The target is a protein annotated as TFIIB zinc-binding, and the binder is a 71-residue minibinder.

Target sequence: MSDIRLVNVVPIVNGWNDAAKKNLEEAKTLMASGNHLDYNKGVVKESVAKLVSGFADDLMKAPAVDPESRRPVSHWVLQRSVAYCERCRKGYRITNGGANVLTFSYCPNCGAKMEDNNA

Starting binder sequence: SEKRVESAIEILREAAEPQAKNSKSFEEFAENFEELFEAVEAFLPGSKRIKAEYERILDEVKKEFEAKKNQ

Structure prediction before any mutation:
Amino acid sequence: MSDIRLVNVVPIVNGWNDAAKKNLEEAKTLMASGNHLDYNKGVVKESVAKLVSGFADDLMKAPAVDPESRRPVSHWVLQRSVAYCERCRKGYRITNGGANVLTFSYCPNCGAKMEDNNA
Amino acid sequence: SEKRVESAIEILREAAEPQAKNSKSFEEFAENFEELFEAVEAFLPGSKRIKAEYERILDEVKKEFEAKKNQ
Repeated sequence: MSDIRLVNVVPIVNGWNDAAKKNLEEAKTLMASGNHLDYNKGVVKESVAKLVSGFADDLMKAPAVDPESRRPVSHWVLQRSVAYCERCRKGYRITNGGANVLTFSYCPNCGAKMEDNNA
Repeated sequence: SEKRVESAIEILREAAEPQAKNSKSFEEFAENFEELFEAVEAFLPGSKRIKAEYERILDEVKKEFEAKKNQ
């Protein structure tokens, strides 16, 4: 039930704003024609542009979800010369030619954000 | 969202005045105004508030055209 789906809204917003611009351009043409029926069609297009722009604005102003807020967190656990990621248990040797993974911000195996274990 | 419902209602109200003034008959007005309502319905389907306002405006404008006919 609580499925959360993250989407990039920018293409949707751009599509709506393009549609609004097209409607406004068409409204200008219709309202300039001198025909009363065309004028009323222009009012419709102008109104649709307002509606669509309002949705585009709302979508862009909606609170964004930071994907990083859902990233798991872990700590390095040092046992002898091997640093283990607490979360996925992958170990990395940190002496004699090994990269010092204690300086990494992320576990290379599971991607968890590695925070200081100052306790 | 309620904000978009209220905005849609205002859009309908704002369009109705110039469309009614530029229409030669209630039927002309109703055709163009229905087109606008259908566009609104596509974005906000099933809103009873919007439909009620649409119908209220139609009735109001119909009475206005009927009053002109009797003058």

The site is a helical surface, formed mostly by target residues H36 to D58. It runs from a largely polar end (H36, Y39, N40), through a middle stretch (V43, V44, S47), to a hydrophobic patch (W16, L51, V52, F55) bordered by the charged K50 and D58. The binder meets it with its first two helices and the loop between them. All structures and binding effects described here are computed, not measured, and may be mistaken. Each design is compared with the baseline, the best design up to that point, which is initially the starting sequence.

## Design 1: E28K+E35A

E28K+E35A is predicted to be very harmful. In the baseline, both glutamates lie in binder helix 2: E28 hydrogen-bonds to target H36 and rests against L37, while E35 touches target V44. The variant cannot be placed reliably on the target. Lysine cannot accept a hydrogen bond as glutamate can, which may matter beside H36, but the two mutations are not separated here.

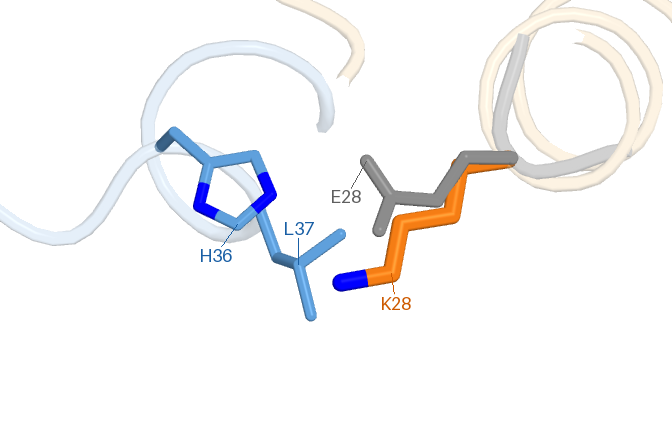
E28K, overlaid on the baseline pose near target H36 and L37, with the old side chain in gray, the new one in orange and target residues in blue. These views use one predicted model apiece and draw its polar contacts as dashes; the text counts only contacts that most of the models share.

## Design 2: K24R+E35R

With K24R+E35R, predicted affinity is essentially unchanged. Arginine in the binder's loop leans on target H36 just as lysine did. Binder R35 gives up the contact with target V44, and the backbone of binder Q19 loses a hydrogen bond to target N40. Neither interaction appears essential, and the baseline stays.

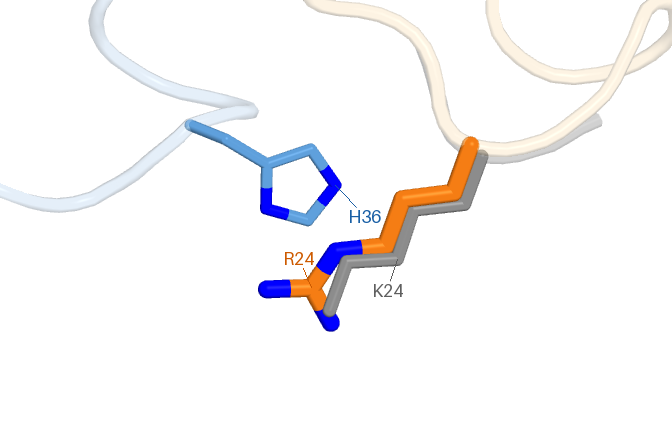
K24R beside target H36.

## Design 3: K24A+L36K

K24A+L36K is expected to hurt badly. The binder loses the long side chain beside target H36, and its L36, which lay against target V44 and S47 from helix 2, becomes charged. No dependable binding arrangement emerges. The cost of burying a lysine in place of leucine is a plausible cause, although K24A may contribute.

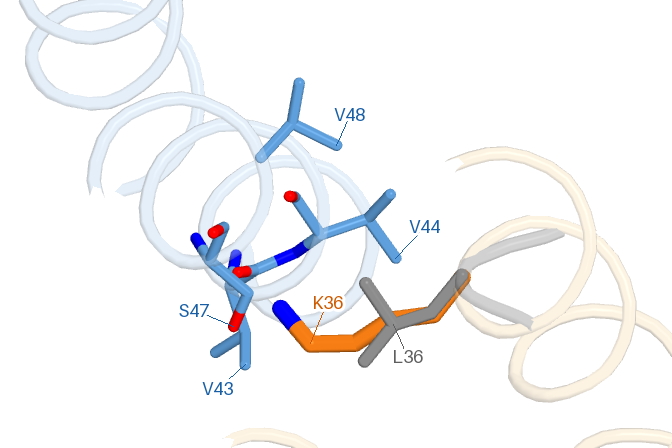
L36K, overlaid on the baseline pose near target V43, V44, S47 and V48.

## Design 4: K24E

K24E is predicted to be harmless, though it brings no gain and is not kept. Glutamate touches target H36 as lysine and arginine do. This loop contact therefore seems indifferent to the sign of the charge, perhaps because it uses the aliphatic stretch that all three side chains share.

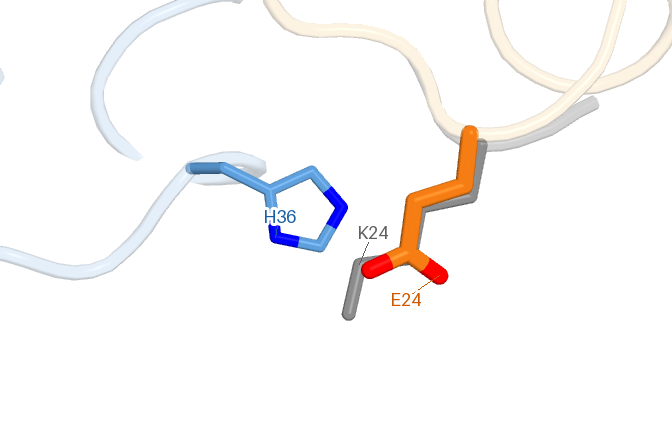
K24E next to target H36.

## Design 5: I11K+S23D

For I11K+S23D, the predicted effect is strongly negative. Binder I11 normally projects from helix 1 against target S47, K50 and L51, and the loop residue S23 hydrogen-bonds to target N40. The variant's position on the target is uncertain. Lysine would bring a positive charge near target K50, while aspartate lacks serine's hydroxyl donor, so either mutation could be responsible.

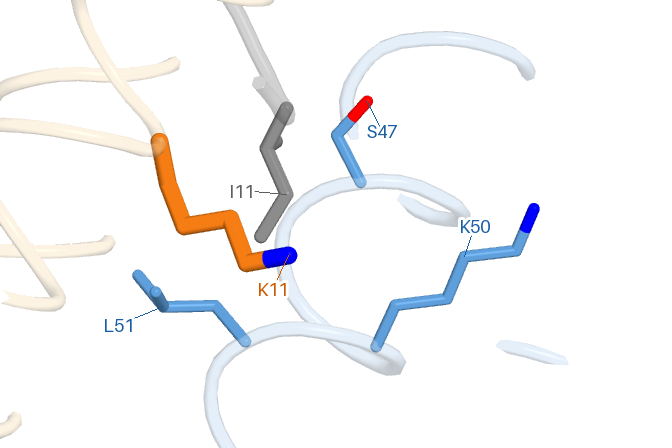
I11K with target S47, K50 and L51.

## Design 6: P18G+E28D

Predicted affinity falls with P18G+E28D. In binder helix 1, proline contacted target V43, whereas glycine only grazes Y39 and N40. Aspartate at binder position 28 no longer hydrogen-bonds to target H36 and just brushes L37. The backbone hydrogen bond from binder Q19 to target N40 also disappears. Since the charge is preserved, the pair suggests that reach matters, at one position or both.

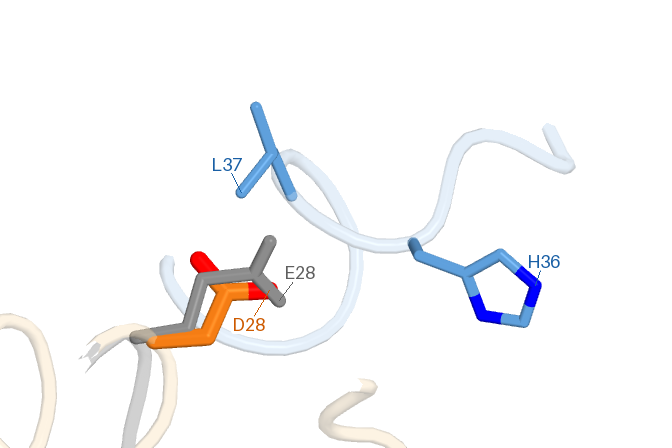
E28D near target H36 and L37.

## Design 7: I11F

I11F is computed to be highly unfavorable. Where isoleucine fitted against target S47, K50 and L51, phenylalanine leaves the model without a reliable complex. This single mutation keeps the position hydrophobic, so the likely difficulty is shape: a rigid ring may need more room than exists between the binder and target helices.

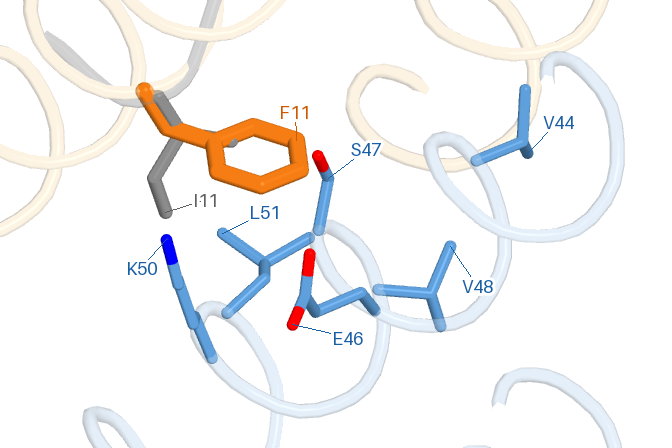
I11F, overlaid on the baseline pose among target V44, S47, K50 and L51.

## Design 8: E35K

E35K is expected neither to help nor to hurt, and the baseline is retained. Like arginine before it, lysine drops the contact with target V44 and forms no lasting replacement. Binder position 35 thus appears peripheral. This points to E28K as the likelier problem in design 1, although alanine at 35 is not tested alone.

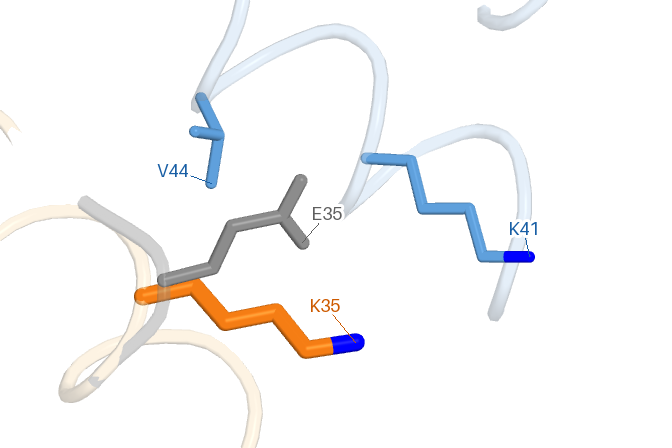
E35K near target K41 and V44.

## Design 9: Q19W

With Q19W, predicted affinity falls sharply. Binder Q19, late in helix 1, sits against target N40 and V43 and makes two hydrogen bonds with N40, one through its own backbone and one to the target's. The tryptophan variant has no well-defined placement. An indole is probably too bulky for a spot where the chains approach so closely.

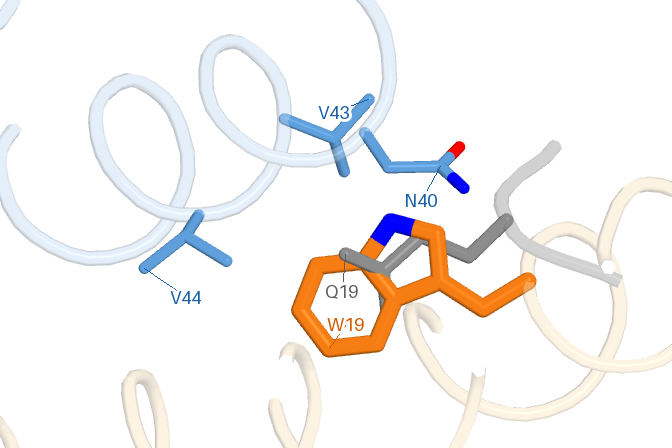
Q19W with target N40, V43 and V44.

## Design 10: K24Y+L36Y

The predicted effect of K24Y+L36Y is severely negative. Tyrosines replace the binder's contacts with target H36 and with V44 and S47, and the model finds no convincing way to seat the variant. A large ring may crowd the space that leucine fills. Both substitutions of binder L36 give this result, but each comes with a mutation at 24, so its role remains an inference.

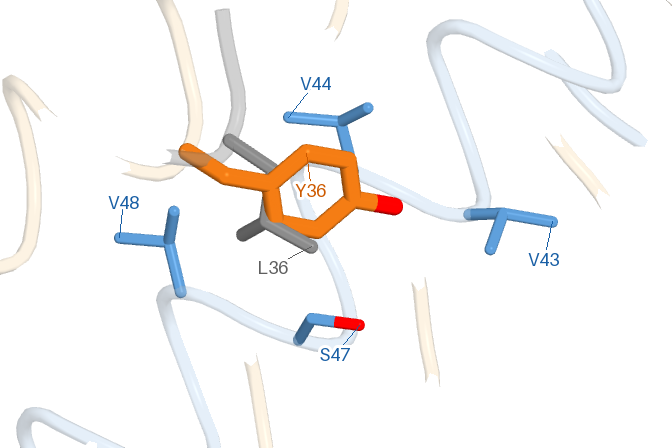
L36Y facing target V43, V44, S47 and V48.

## Design 11: P18R

P18R is predicted to be helpful and becomes the new baseline. Arginine preserves proline's contact with target V43 and adds a salt bridge to E46, at the price of lying near the positive target K50. Binder N22 also gains a contact with target H36 and hydrogen bonds to the H36 backbone and to N40, while the backbone of binder Q19 loses its bond to N40. The gain may come from the new charge pair, from a better-seated loop, or from relieving proline's strain on the helix.

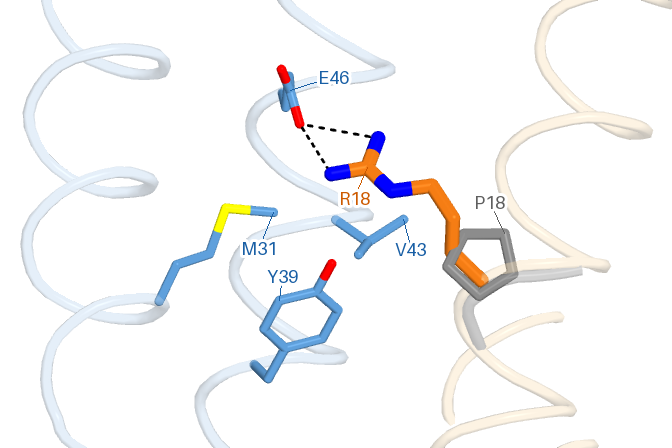
P18R with target M31, Y39, V43 and E46.

## Design 12: K48P

K48P is computed to be neutral and is not carried forward. The position lies in binder helix 3, and neither lysine nor proline holds a contact with the target. Proline often disrupts helices, but any such effect here does not show in the predicted binding.

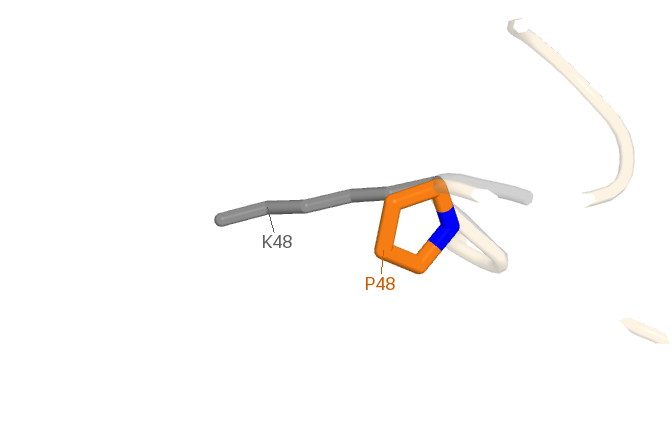
K48P, with no target residue near enough to be drawn.

## Design 13: R4E

R4E is expected to hurt. Near the start of binder helix 1, arginine lies along target G54, F55 and D58 and forms a salt bridge with D58. Glutamate keeps only the F55 contact and puts a negative charge beside the aspartate. An attraction becomes a repulsion and less surface is covered, which together probably explain the loss.

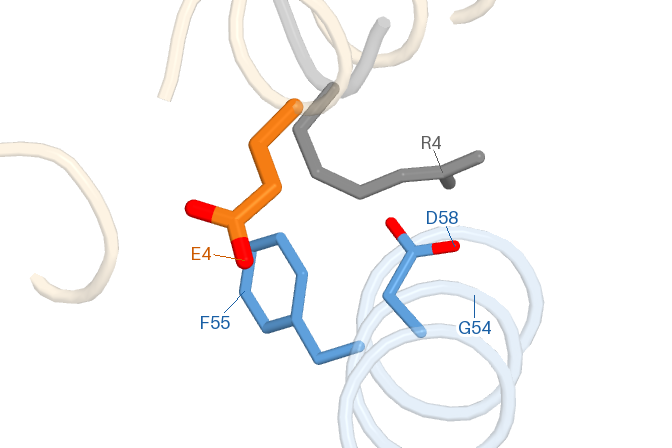
R4E near target G54, F55 and D58.

## Design 14: F43R

F43R leaves predicted affinity about level, so phenylalanine stays. From binder helix 2, the ring contacts target L51, V52 and F55, and arginine retains L51 and F55. Such tolerance is surprising on a hydrophobic patch. Arginine may lay its aliphatic portion across the surface while its charged tip remains in solvent.

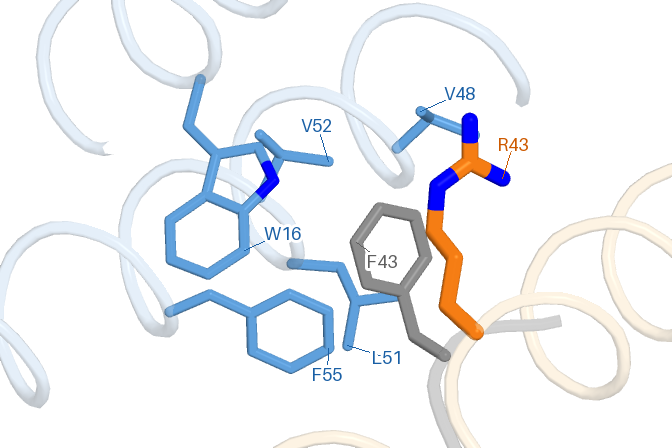
F43R against target W16, L51, V52 and F55.

## Design 15: R18H+N22Y

R18H+N22Y is computed to be markedly unfavorable. Binder H18 still touches target V43, but the salt bridge to E46 is gone. In the loop, Y22 keeps the contact with target Y39 and loses asparagine's interactions with H36 and N40. Elsewhere, binder N32 leaves target N40, and binder V40 gains a contact with target L51. The missing salt bridge and the bulk of tyrosine are both possible causes.

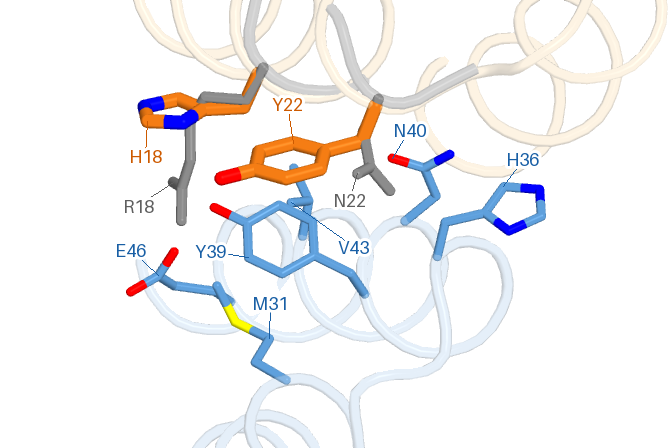
R18H+N22Y with target H36, Y39, N40, V43 and E46.

## Design 16: Q19I+N22P

Predicted affinity rises with Q19I+N22P, and both mutations join P18R in the baseline. Binder I19 stays against target N40 and V43, giving up glutamine's hydrogen bond to the N40 backbone while restoring the one from its own backbone. Binder P22 touches only target Y39, without asparagine's hydrogen bonds. Binder N32 also loses target N40, and binder L36 loses target V44.

The contacts alone do not explain the improvement. Isoleucine may suit the nonpolar V43 without tryptophan's bulk, and proline may stiffen the loop, but neither is tested separately. The hydrogen bonds of N22 are evidently dispensable in this setting, so their loss is an insufficient account of design 15.

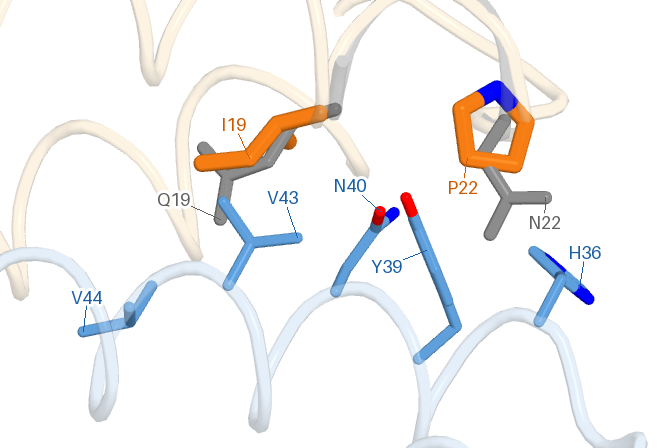
Q19I+N22P with target H36, Y39, N40, V43 and V44.

## Design 17: K24E+K69A

K24E+K69A has no appreciable predicted effect, and the baseline stands. Glutamate again maintains the contact with target H36, now in the proline-containing loop. Binder position 69, in helix 3, makes no persistent contact with the target as either lysine or alanine.

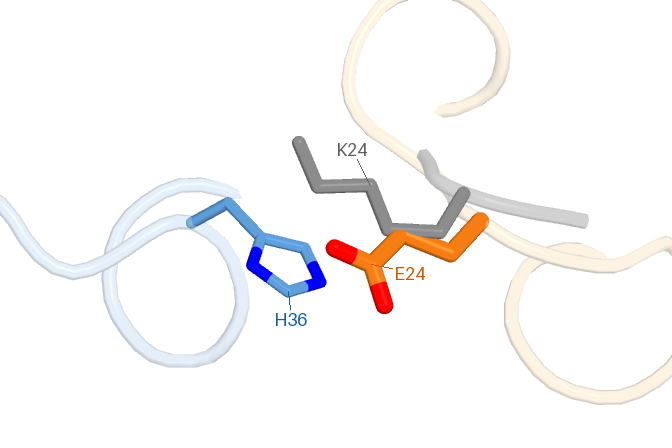
K24E alongside target H36.

## Design 18: R18E+E28R

R18E+E28R is predicted to be strongly harmful. Binder E18 keeps its contact with target V43 but cannot form a salt bridge with the likewise acidic E46. Binder R28 still touches target L37 but loses the hydrogen bond to H36, and binder P22 parts from target Y39. Two polar interactions vanish together, so their shares of the loss are unknown.

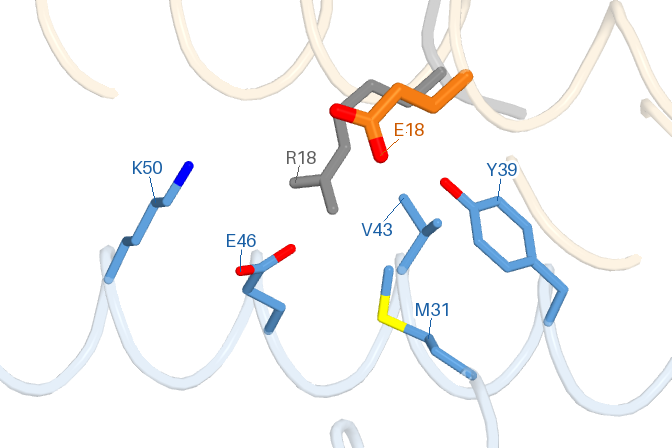
R18E near target Y39, V43, E46 and K50.

## What the target asks of a binder

The best design overall is design 16, which carries P18R+Q19I+N22P. Its modelled interface is confident, and its predicted binding is far better than that of the starting design.

Final binder sequence: SEKRVESAIEILREAAERIAKPSKSFEEFAENFEELFEAVEAFLPGSKRIKAEYERILDEVKKEFEAKKNQ

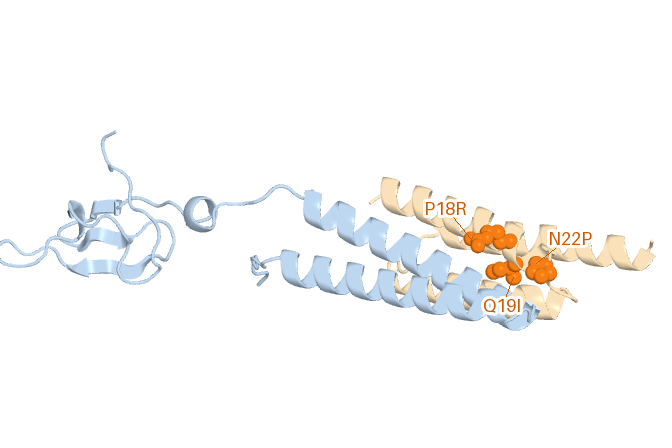
The final complex, with the target in pale blue, the binder in pale orange and the side chains that differ from the start as orange spheres.

The predictions favor medium-sized aliphatic side chains along the middle of the site: binder I11 against target S47, K50 and L51, binder I19 against target N40 and V43, and binder L36 against target S47. Aromatic rings at 11 and 19 are each very unfavorable alone. Lysine at 11, and lysine or tyrosine at 36, also look best avoided, though that evidence comes from paired mutations.

Around this core, they favor long side chains matched to the target's polar groups. Binder R4 pairs with target D58, and binder R18 with target E46 while covering V43. Binder E28 hydrogen-bonds to target H36, and every design that shortens it or reverses its charge fares worse, always alongside a second mutation. In the loop, proline at binder position 22 is favored together with I19. The salt bridge from binder E14 to target K50 and the hydrogen bond from binder S23 to target N40 persist, but their individual value is untested.

Binder F43 and L44 cover the hydrophobic patch around target F55, although arginine is tolerated at 43. Binder positions 24 and 35 accept either charge, and the mutations at 48 and 69 make little predicted difference. The main things to avoid are bulk or charge in the closely fitted center, and acidic side chains at binder positions 4 and 18, which face the target's own acidic residues.